# Substitutions at a nanobody interface with a DUF2922 protein

The surface this nanobody covers consists of a helix, the loop that follows it and neighbouring strands, and much of it is nonpolar. It belongs to a bacterial DUF2922 domain-containing protein.

Target sequence: MAKSLEMTFQTEMGKQTKLSVDSPKEPIDQAAVKAAMEQIIAASAFDGNGGDLVSAKGARLVERNVTDYELV

Starting nanobody (VHH, 118 residues): QWQLVESGGGLVQAGGSLRLSCTASGFPVSSVMTGWYRQTAGNEREWVAFILVSDMPLYADSVKGRFTISRDNAKNTVYLQMNSLKPEDTAVYYCAAQIPGRRGKHHWGQGTPVTVSS

This is the structural model for those sequences.
């Protein structure tokens, strides 16, 4: 299953906004992710609920696994 | 003297493809976050795609899976490959490069118009 890097930011009004990267380069380098998030904040190009992005809240690697059950 | 020159815009049928180019002079595109905004008449510019210094690409939800951003450092050029184009992708596309140390400030290109006909 495909993986996504979810980056969570805090906004000016105290809300949170996420940006996601599909199929991120692994292994995840925490320092590289932090530097990327700081670059994203400095760009001030990414609208969030509650204004501009002000800080990095956290990041997670997400993998979705699906099992389909056939109901006969 | 920082300069960005876009090319590759034009008229294309829905479902078609275009490749936009943005060639920089005066700075390496690898040294800053560089990417693309677009603007329709009467609306604010909206971000489309960026490539970070780390080569991490970011895409607006409306274009994920259809657009691909890439960088060629030898040519000092950033590309936007636009596939599966829709009429709602019609806009003037602007190349933008982040100005280091200036929150929210970018160098802008002149813009290249893209029209997607149905």
């Amino acid at each position: 299953m495909a993986k996504s890097l979810e980056m969570t930011f805090q906004t000016e009004m105290g809300k949170q906004t996420k940006l996601s990267v599909d199929s991120p380069k692994e292994p995840i380098d925490q320092a590289a992710v932090k530097a990327a998030m700081e670059q994203i904040i400095a760009a001030s190009a990414f609208d969030g609920n509650g204004g501009d992005l002000v800080s990095a809240k956290g990041a997670r690697l997400v993998e979705r696994n699906v099992t389909d059950y056939e109901l006969v | 003297q920082w300069q960005l020159v876009e090319s590759g815009g034009g008229l294309v049928q829905a479902g078609g493809s275009l490749r936009l180019s943005c060639t920089a002079s005066g700075f390496p595109v690898s040294s800053v976050m560089t990417g693309w905004y677009r603007q329709t008449a009467g609306n604010e510019r909206e971000w489309v795609a960026f490539i970070l210094v780390s080569d991490m690409p970011l895409y607006a939800d409306s274009v994920k899976g259809r657009f691909t951003i890439s960088r060629d450092n030898a040519k000092n050029t950033v590309y936007l490959q636009m596939n599966s184009l829709k009429p709602e992708d019609t806009a003037v596309y602007y190349c933008a490069a982040q100005i280091p140390g200036r929150r929210g400030k970018h160098h802008w290109g002149q813009g290249t118009p893209v029209t997607v006909s149905s």

Residues are numbered sequentially along each chain, with no antibody numbering scheme. All structures here are predicted, and the binding outcomes are computed from them rather than measured.

In the starting model, binder M33 in CDR1, W47 in the framework, and F50, L52, M56 and L58 in CDR2 cover a patch that includes target V21, A36, I40 and F46. In CDR3, R103 forms a salt bridge with target D52, and G104 hydrogen-bonds to target A42. Each candidate is compared with the baseline, the best design so far.

## V53→I

The first candidate models V53→I, which appears to leave binding unaffected. This CDR2 residue rests against target Q39 and hydrogen-bonds to it through the binder's backbone. Isoleucine preserves both interactions, and its extra carbon finds no new partner. The baseline keeps valine.

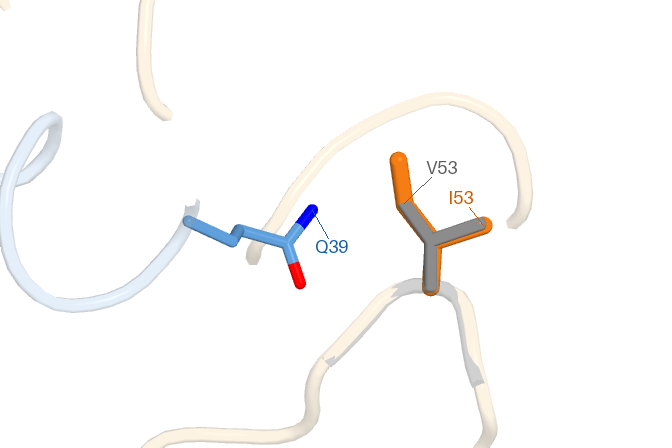
V53→I beside target Q39, with the old side chain in gray, the new one in orange and the target in blue. These views use one predicted model apiece and draw its polar contacts as dashes; some don't hold up in repeat predictions, and the text doesn't count them.

## M33→N + H106→M

Introduced together, M33→N + H106→M are predicted to impair binding severely. In the baseline, M33 lies against target Q39, A43 and F46, while H106 in CDR3 only grazes A43. The candidate cannot be placed reliably on the target, so its contacts are unknown. A short polar amide may be a poor replacement for methionine on this mostly nonpolar patch, but the effects of the two substitutions cannot be separated. Neither is kept.

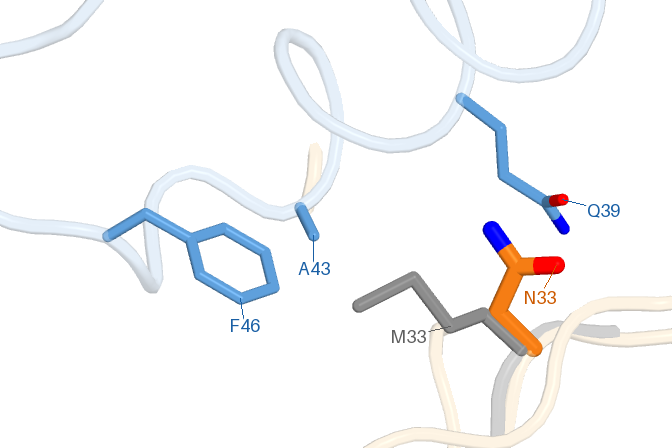
M33→N superimposed on the baseline pose, with target Q39, A43 and F46.

## P57→T + Q98→V

The candidate with P57→T + Q98→V outperforms the baseline in predicted binding. Position 57 in CDR2 skims target V21 before and after, and position 98 in CDR3 stays against target A43. Valine may suit the alanine methyl group better than polar glutamine does, or removing proline may relax CDR2. The unchanged contacts do not show which matters, and both substitutions enter the baseline.

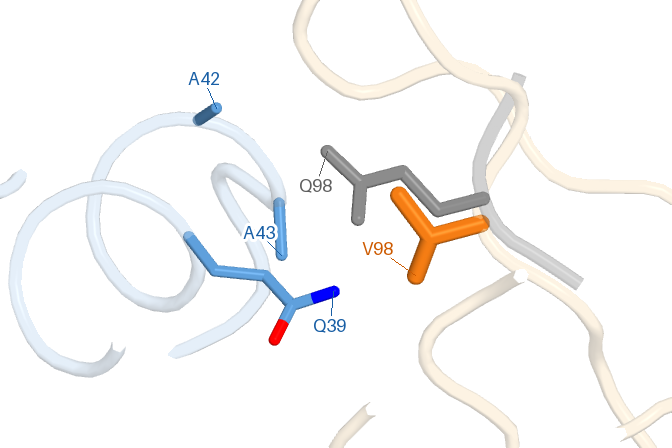
Q98→V with target Q39, A42 and A43.

## H106→Y

According to the structural model, H106→Y increases binding. Histidine makes only marginal contact with target A43 and A45, whereas tyrosine hydrogen-bonds to the backbone of A43. The longer side chain probably brings a donor within reach of the helix end, where carbonyl groups often lack partners. Binder W47 loses a contact with target L19, but the balance is favorable and Y106 is carried forward.

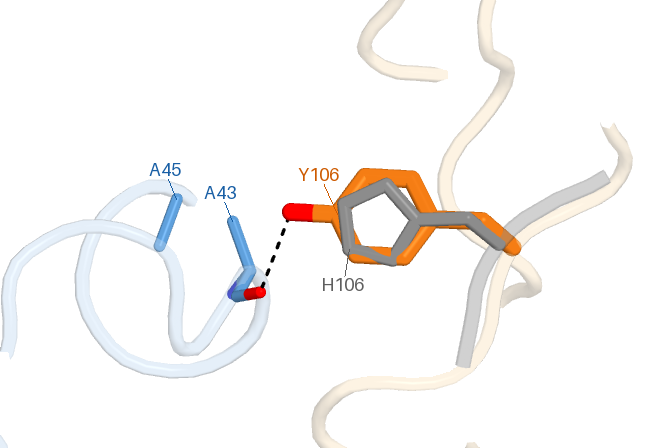
H106→Y with target A43 and A45.

## V29→I

Modeled next is V29→I, with no apparent effect on binding. Neither side chain at this CDR1 position makes a lasting contact with the target, so the conservative exchange presumably has little to act on. V29 stays.

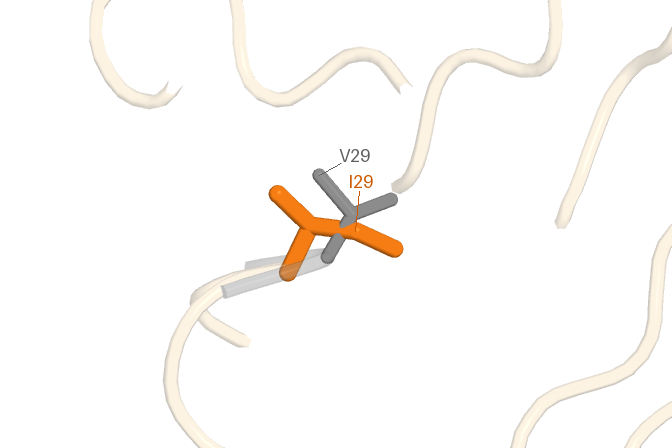
V29→I, with no target residue near enough to be drawn.

## L52→Y + M56→I

When placed in CDR2, L52→Y + M56→I are expected to weaken binding greatly. Baseline L52 sits on the target helix at A36 and I40, and M56 reaches target M7, V21 and A36. No dependable arrangement of the complex emerges for the candidate. Tyrosine may crowd the helix, and branched isoleucine may lack methionine's reach, but either or both could be responsible. The pair is set aside.

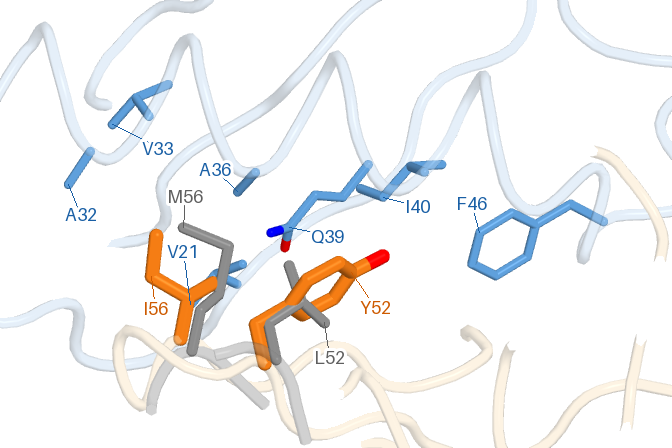
L52→Y + M56→I with target V21, A32, V33, A36, Q39, I40 and F46.

## M56→W

With M56→W, the candidate surpasses the baseline in computed binding. Methionine touches target M7, V21 and A36. Tryptophan gives up M7, keeps the other two and extends to target L5, P24, K25, I28, A32 and V33, also hydrogen-bonding to the K25 backbone. Next door, binder D55 gains packing and a salt bridge with K25.

The indole ring seems to fill a recess between strands, loop and helix, offering both a broad nonpolar face and a hydrogen-bond donor. W56 joins the baseline.

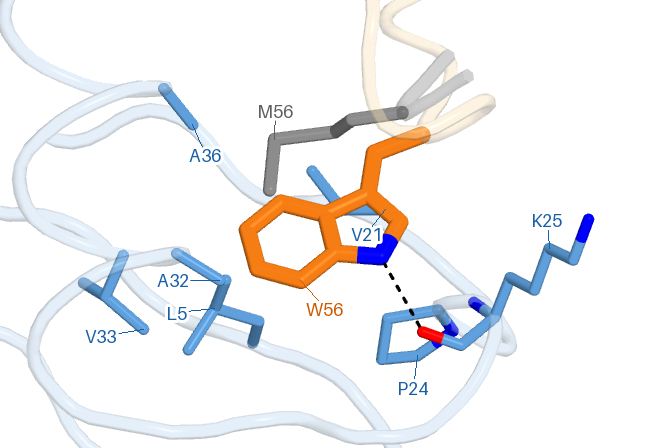
M56→W with target L5, V21, P24, K25, A32, V33 and A36.

## L58→F

The model indicates that L58→F decreases binding. Leucine at this CDR2 position spans target L19 on a strand and I40 on the helix, while phenylalanine retains only I40. Both are hydrophobic, which suggests that the flat ring is a poorer match in shape. L58 is retained.

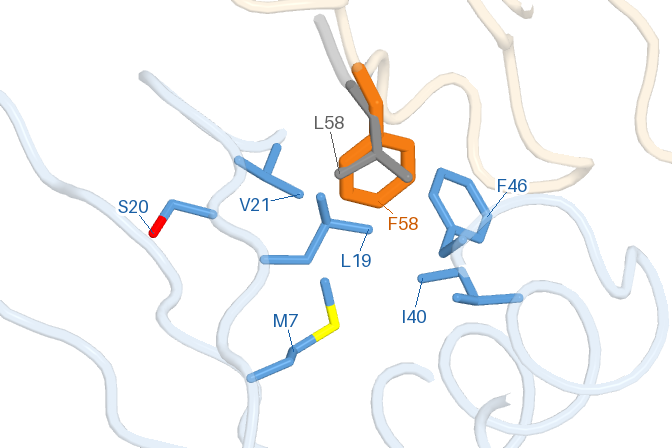
L58→F with target M7, L19, S20, V21, I40 and F46.

## T57→M

Here the modeled substitution is T57→M, and binding appears unchanged. Threonine and methionine alike only brush target S20 and V21, so extra length seems to buy nothing at this edge of the interface. The baseline keeps T57.

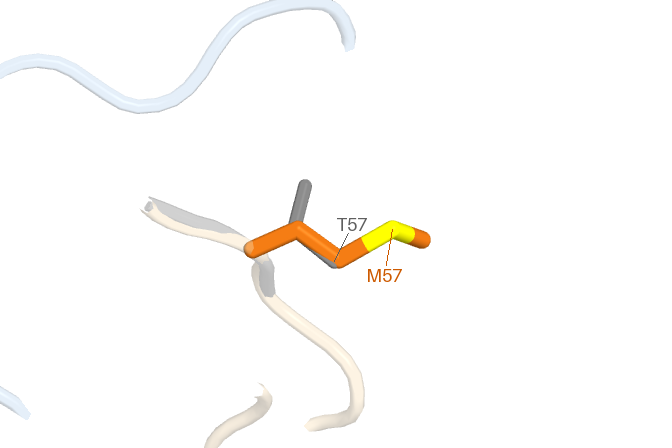
T57→M, shown without target residues because none is close enough to be drawn.

## Y106→W

When introduced into this binder, Y106→W has essentially no effect on predicted binding. Like tyrosine, tryptophan leans on target A43 and hydrogen-bonds to its backbone, so either long aromatic donor appears to serve. Elsewhere, binder W47 and L52 pick up target L19 and Q39 respectively, while binder M33 loses target I40. Y106 remains.

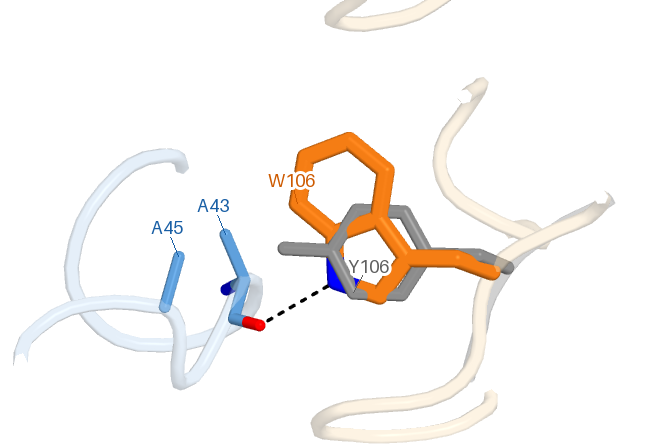
Y106→W with target A43 and A45.

## F50→Y

The F50→Y candidate underperforms the baseline in predicted binding. Phenylalanine in CDR2 contacts both A45 and F46 in the target loop, but tyrosine holds only A45. The added hydroxyl may shift the ring in these nonpolar surroundings. New contacts from binder L58 to target V21 and from binder R103 to the target I41 backbone do not compensate, and F50 stays.

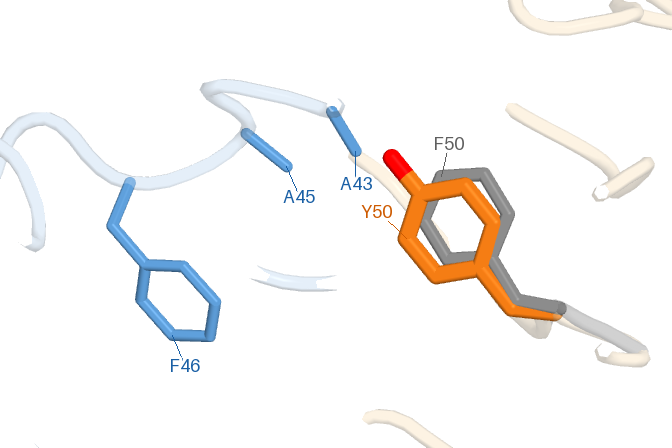
F50→Y with target A43, A45 and F46.

## F50→L

In the structural model, F50→L reduces binding. Leucine keeps target F46 but loses A45, the reverse of tyrosine. Binder M33 also parts from F46, although binder L58 gains target V21. Taken together, the two variants suggest that an unsubstituted phenyl ring has the size and polarity to cover both loop residues. The baseline is unchanged.

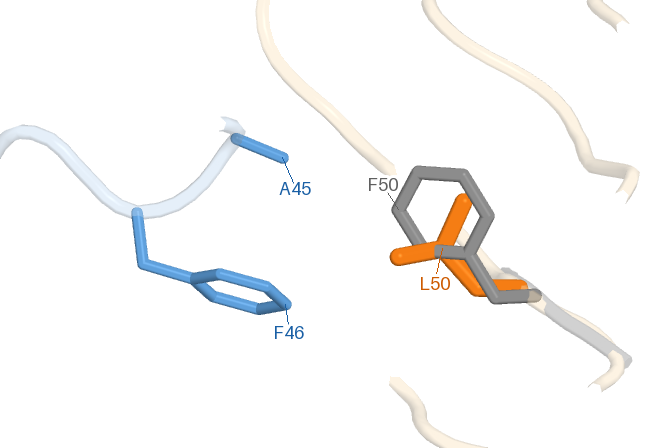
F50→L with target A45 and F46.

## G104→F

This candidate models G104→F, which appears to impair binding sharply. Glycine in CDR3 forms a main-chain hydrogen bond with the backbone of target A42. Phenylalanine loses that bond and lies against target S44 and D52 instead. Binder R103 also loses its packing against A42, and binder M33 no longer touches target I40. Having no side chain probably lets glycine bring the loop close to the helix end. G104 is kept.

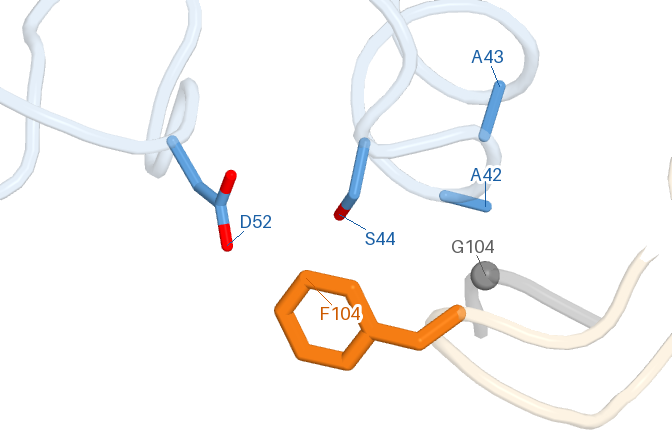
G104→F with target A42, A43, S44 and D52.

## V53→L

Placed in the binder, V53→L makes no appreciable difference to computed binding. Leucine keeps the packing and the hydrogen bond with target Q39, as isoleucine does. The bond comes from the binder's main chain, which may explain why all three aliphatic residues behave alike. Valine stays.

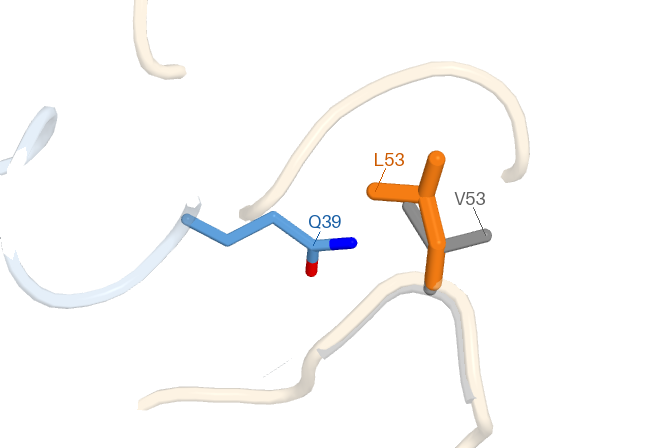
V53→L beside target Q39.

## L52→S

With L52→S, predicted binding falls far below the baseline. Leucine covers target A36 and I40, whereas serine has no stable contact. The disturbance spreads: binder V53 loses its hydrogen bond to target Q39, and binder M33 loses target A43 and F46. Binder F50 and L58 gain target A43 and V21 respectively, without making up the loss. Leucine's nonpolar bulk probably helps seat its neighbours on the helix, and it is retained.

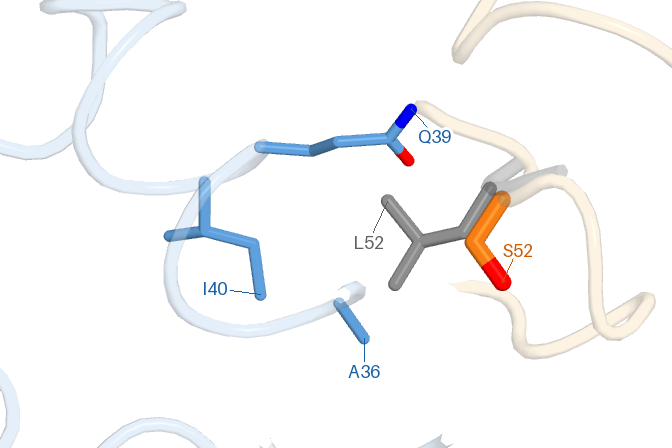
L52→S with target A36, Q39 and I40.

## L52→I

According to the model, L52→I decreases binding, though less than serine does. Isoleucine keeps target A36 but loses I40, and a new hydrogen bond from binder R103 to the target I41 backbone does not offset the loss. Because the two side chains are isomers, the likely cause is shape: isoleucine branches closer to the backbone. L52 stays.

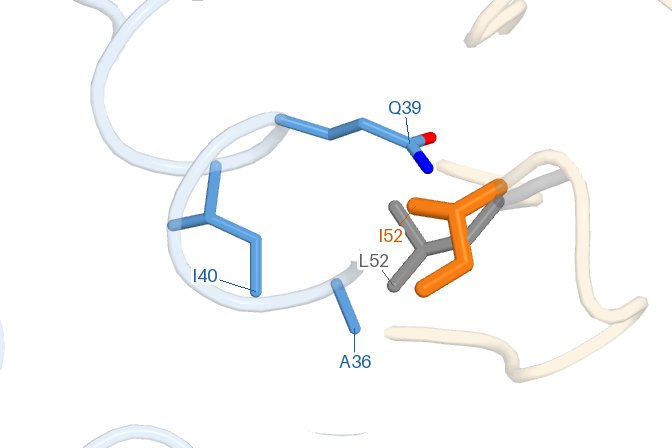
L52→I with target A36, Q39 and I40.

## P57→T + Q98→V + H106→Y + M56→W

The best design overall carries these four substitutions. Its predicted binding is far better than that of the starting nanobody, and its interface is modeled with confidence.

Final sequence: QWQLVESGGGLVQAGGSLRLSCTASGFPVSSVMTGWYRQTAGNEREWVAFILVSDWTLYADSVKGRFTISRDNAKNTVYLQMNSLKPEDTAVYYCAAVIPGRRGKYHWGQGTPVTVSS

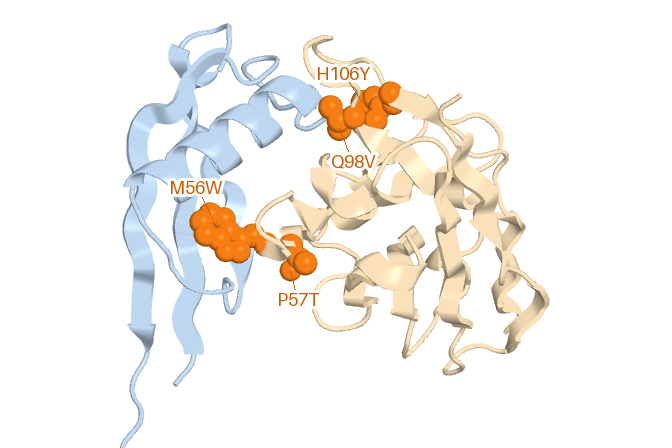
The final complex, with the target in pale blue, the binder in pale orange and the side chains that differ from the start as orange spheres.

## What this target wants from a binder

The predictions favor a closely fitted hydrophobic CDR2. Tryptophan at binder position 56 occupies the recess beside target K25, with D55 supplying a complementary charge. Leucines at 52 and 58 meet target I40, and phenylalanine at 50 covers target A45 and F46. Binder M33 and W47 complete this nonpolar face, although neither is varied alone.

At the end of the target helix, the models favor hydrogen bonds to the backbone, made by glycine at binder position 104 and tyrosine or tryptophan at 106, while binder R103 pairs with target D52. Binder T57 and V98 are supported only as a joint change. Positions 29, 53 and 57 tolerate the single substitutions tried.

The predictions argue against a small polar residue or a β-branched one at 52, tyrosine or leucine at 50, and phenylalanine at 58 or 104. They also disfavor the pairs M33→N + H106→M and L52→Y + M56→I. Added bulk is expected to help where it reaches new target surface while leaving the neighbouring packing and backbone hydrogen bonds largely intact.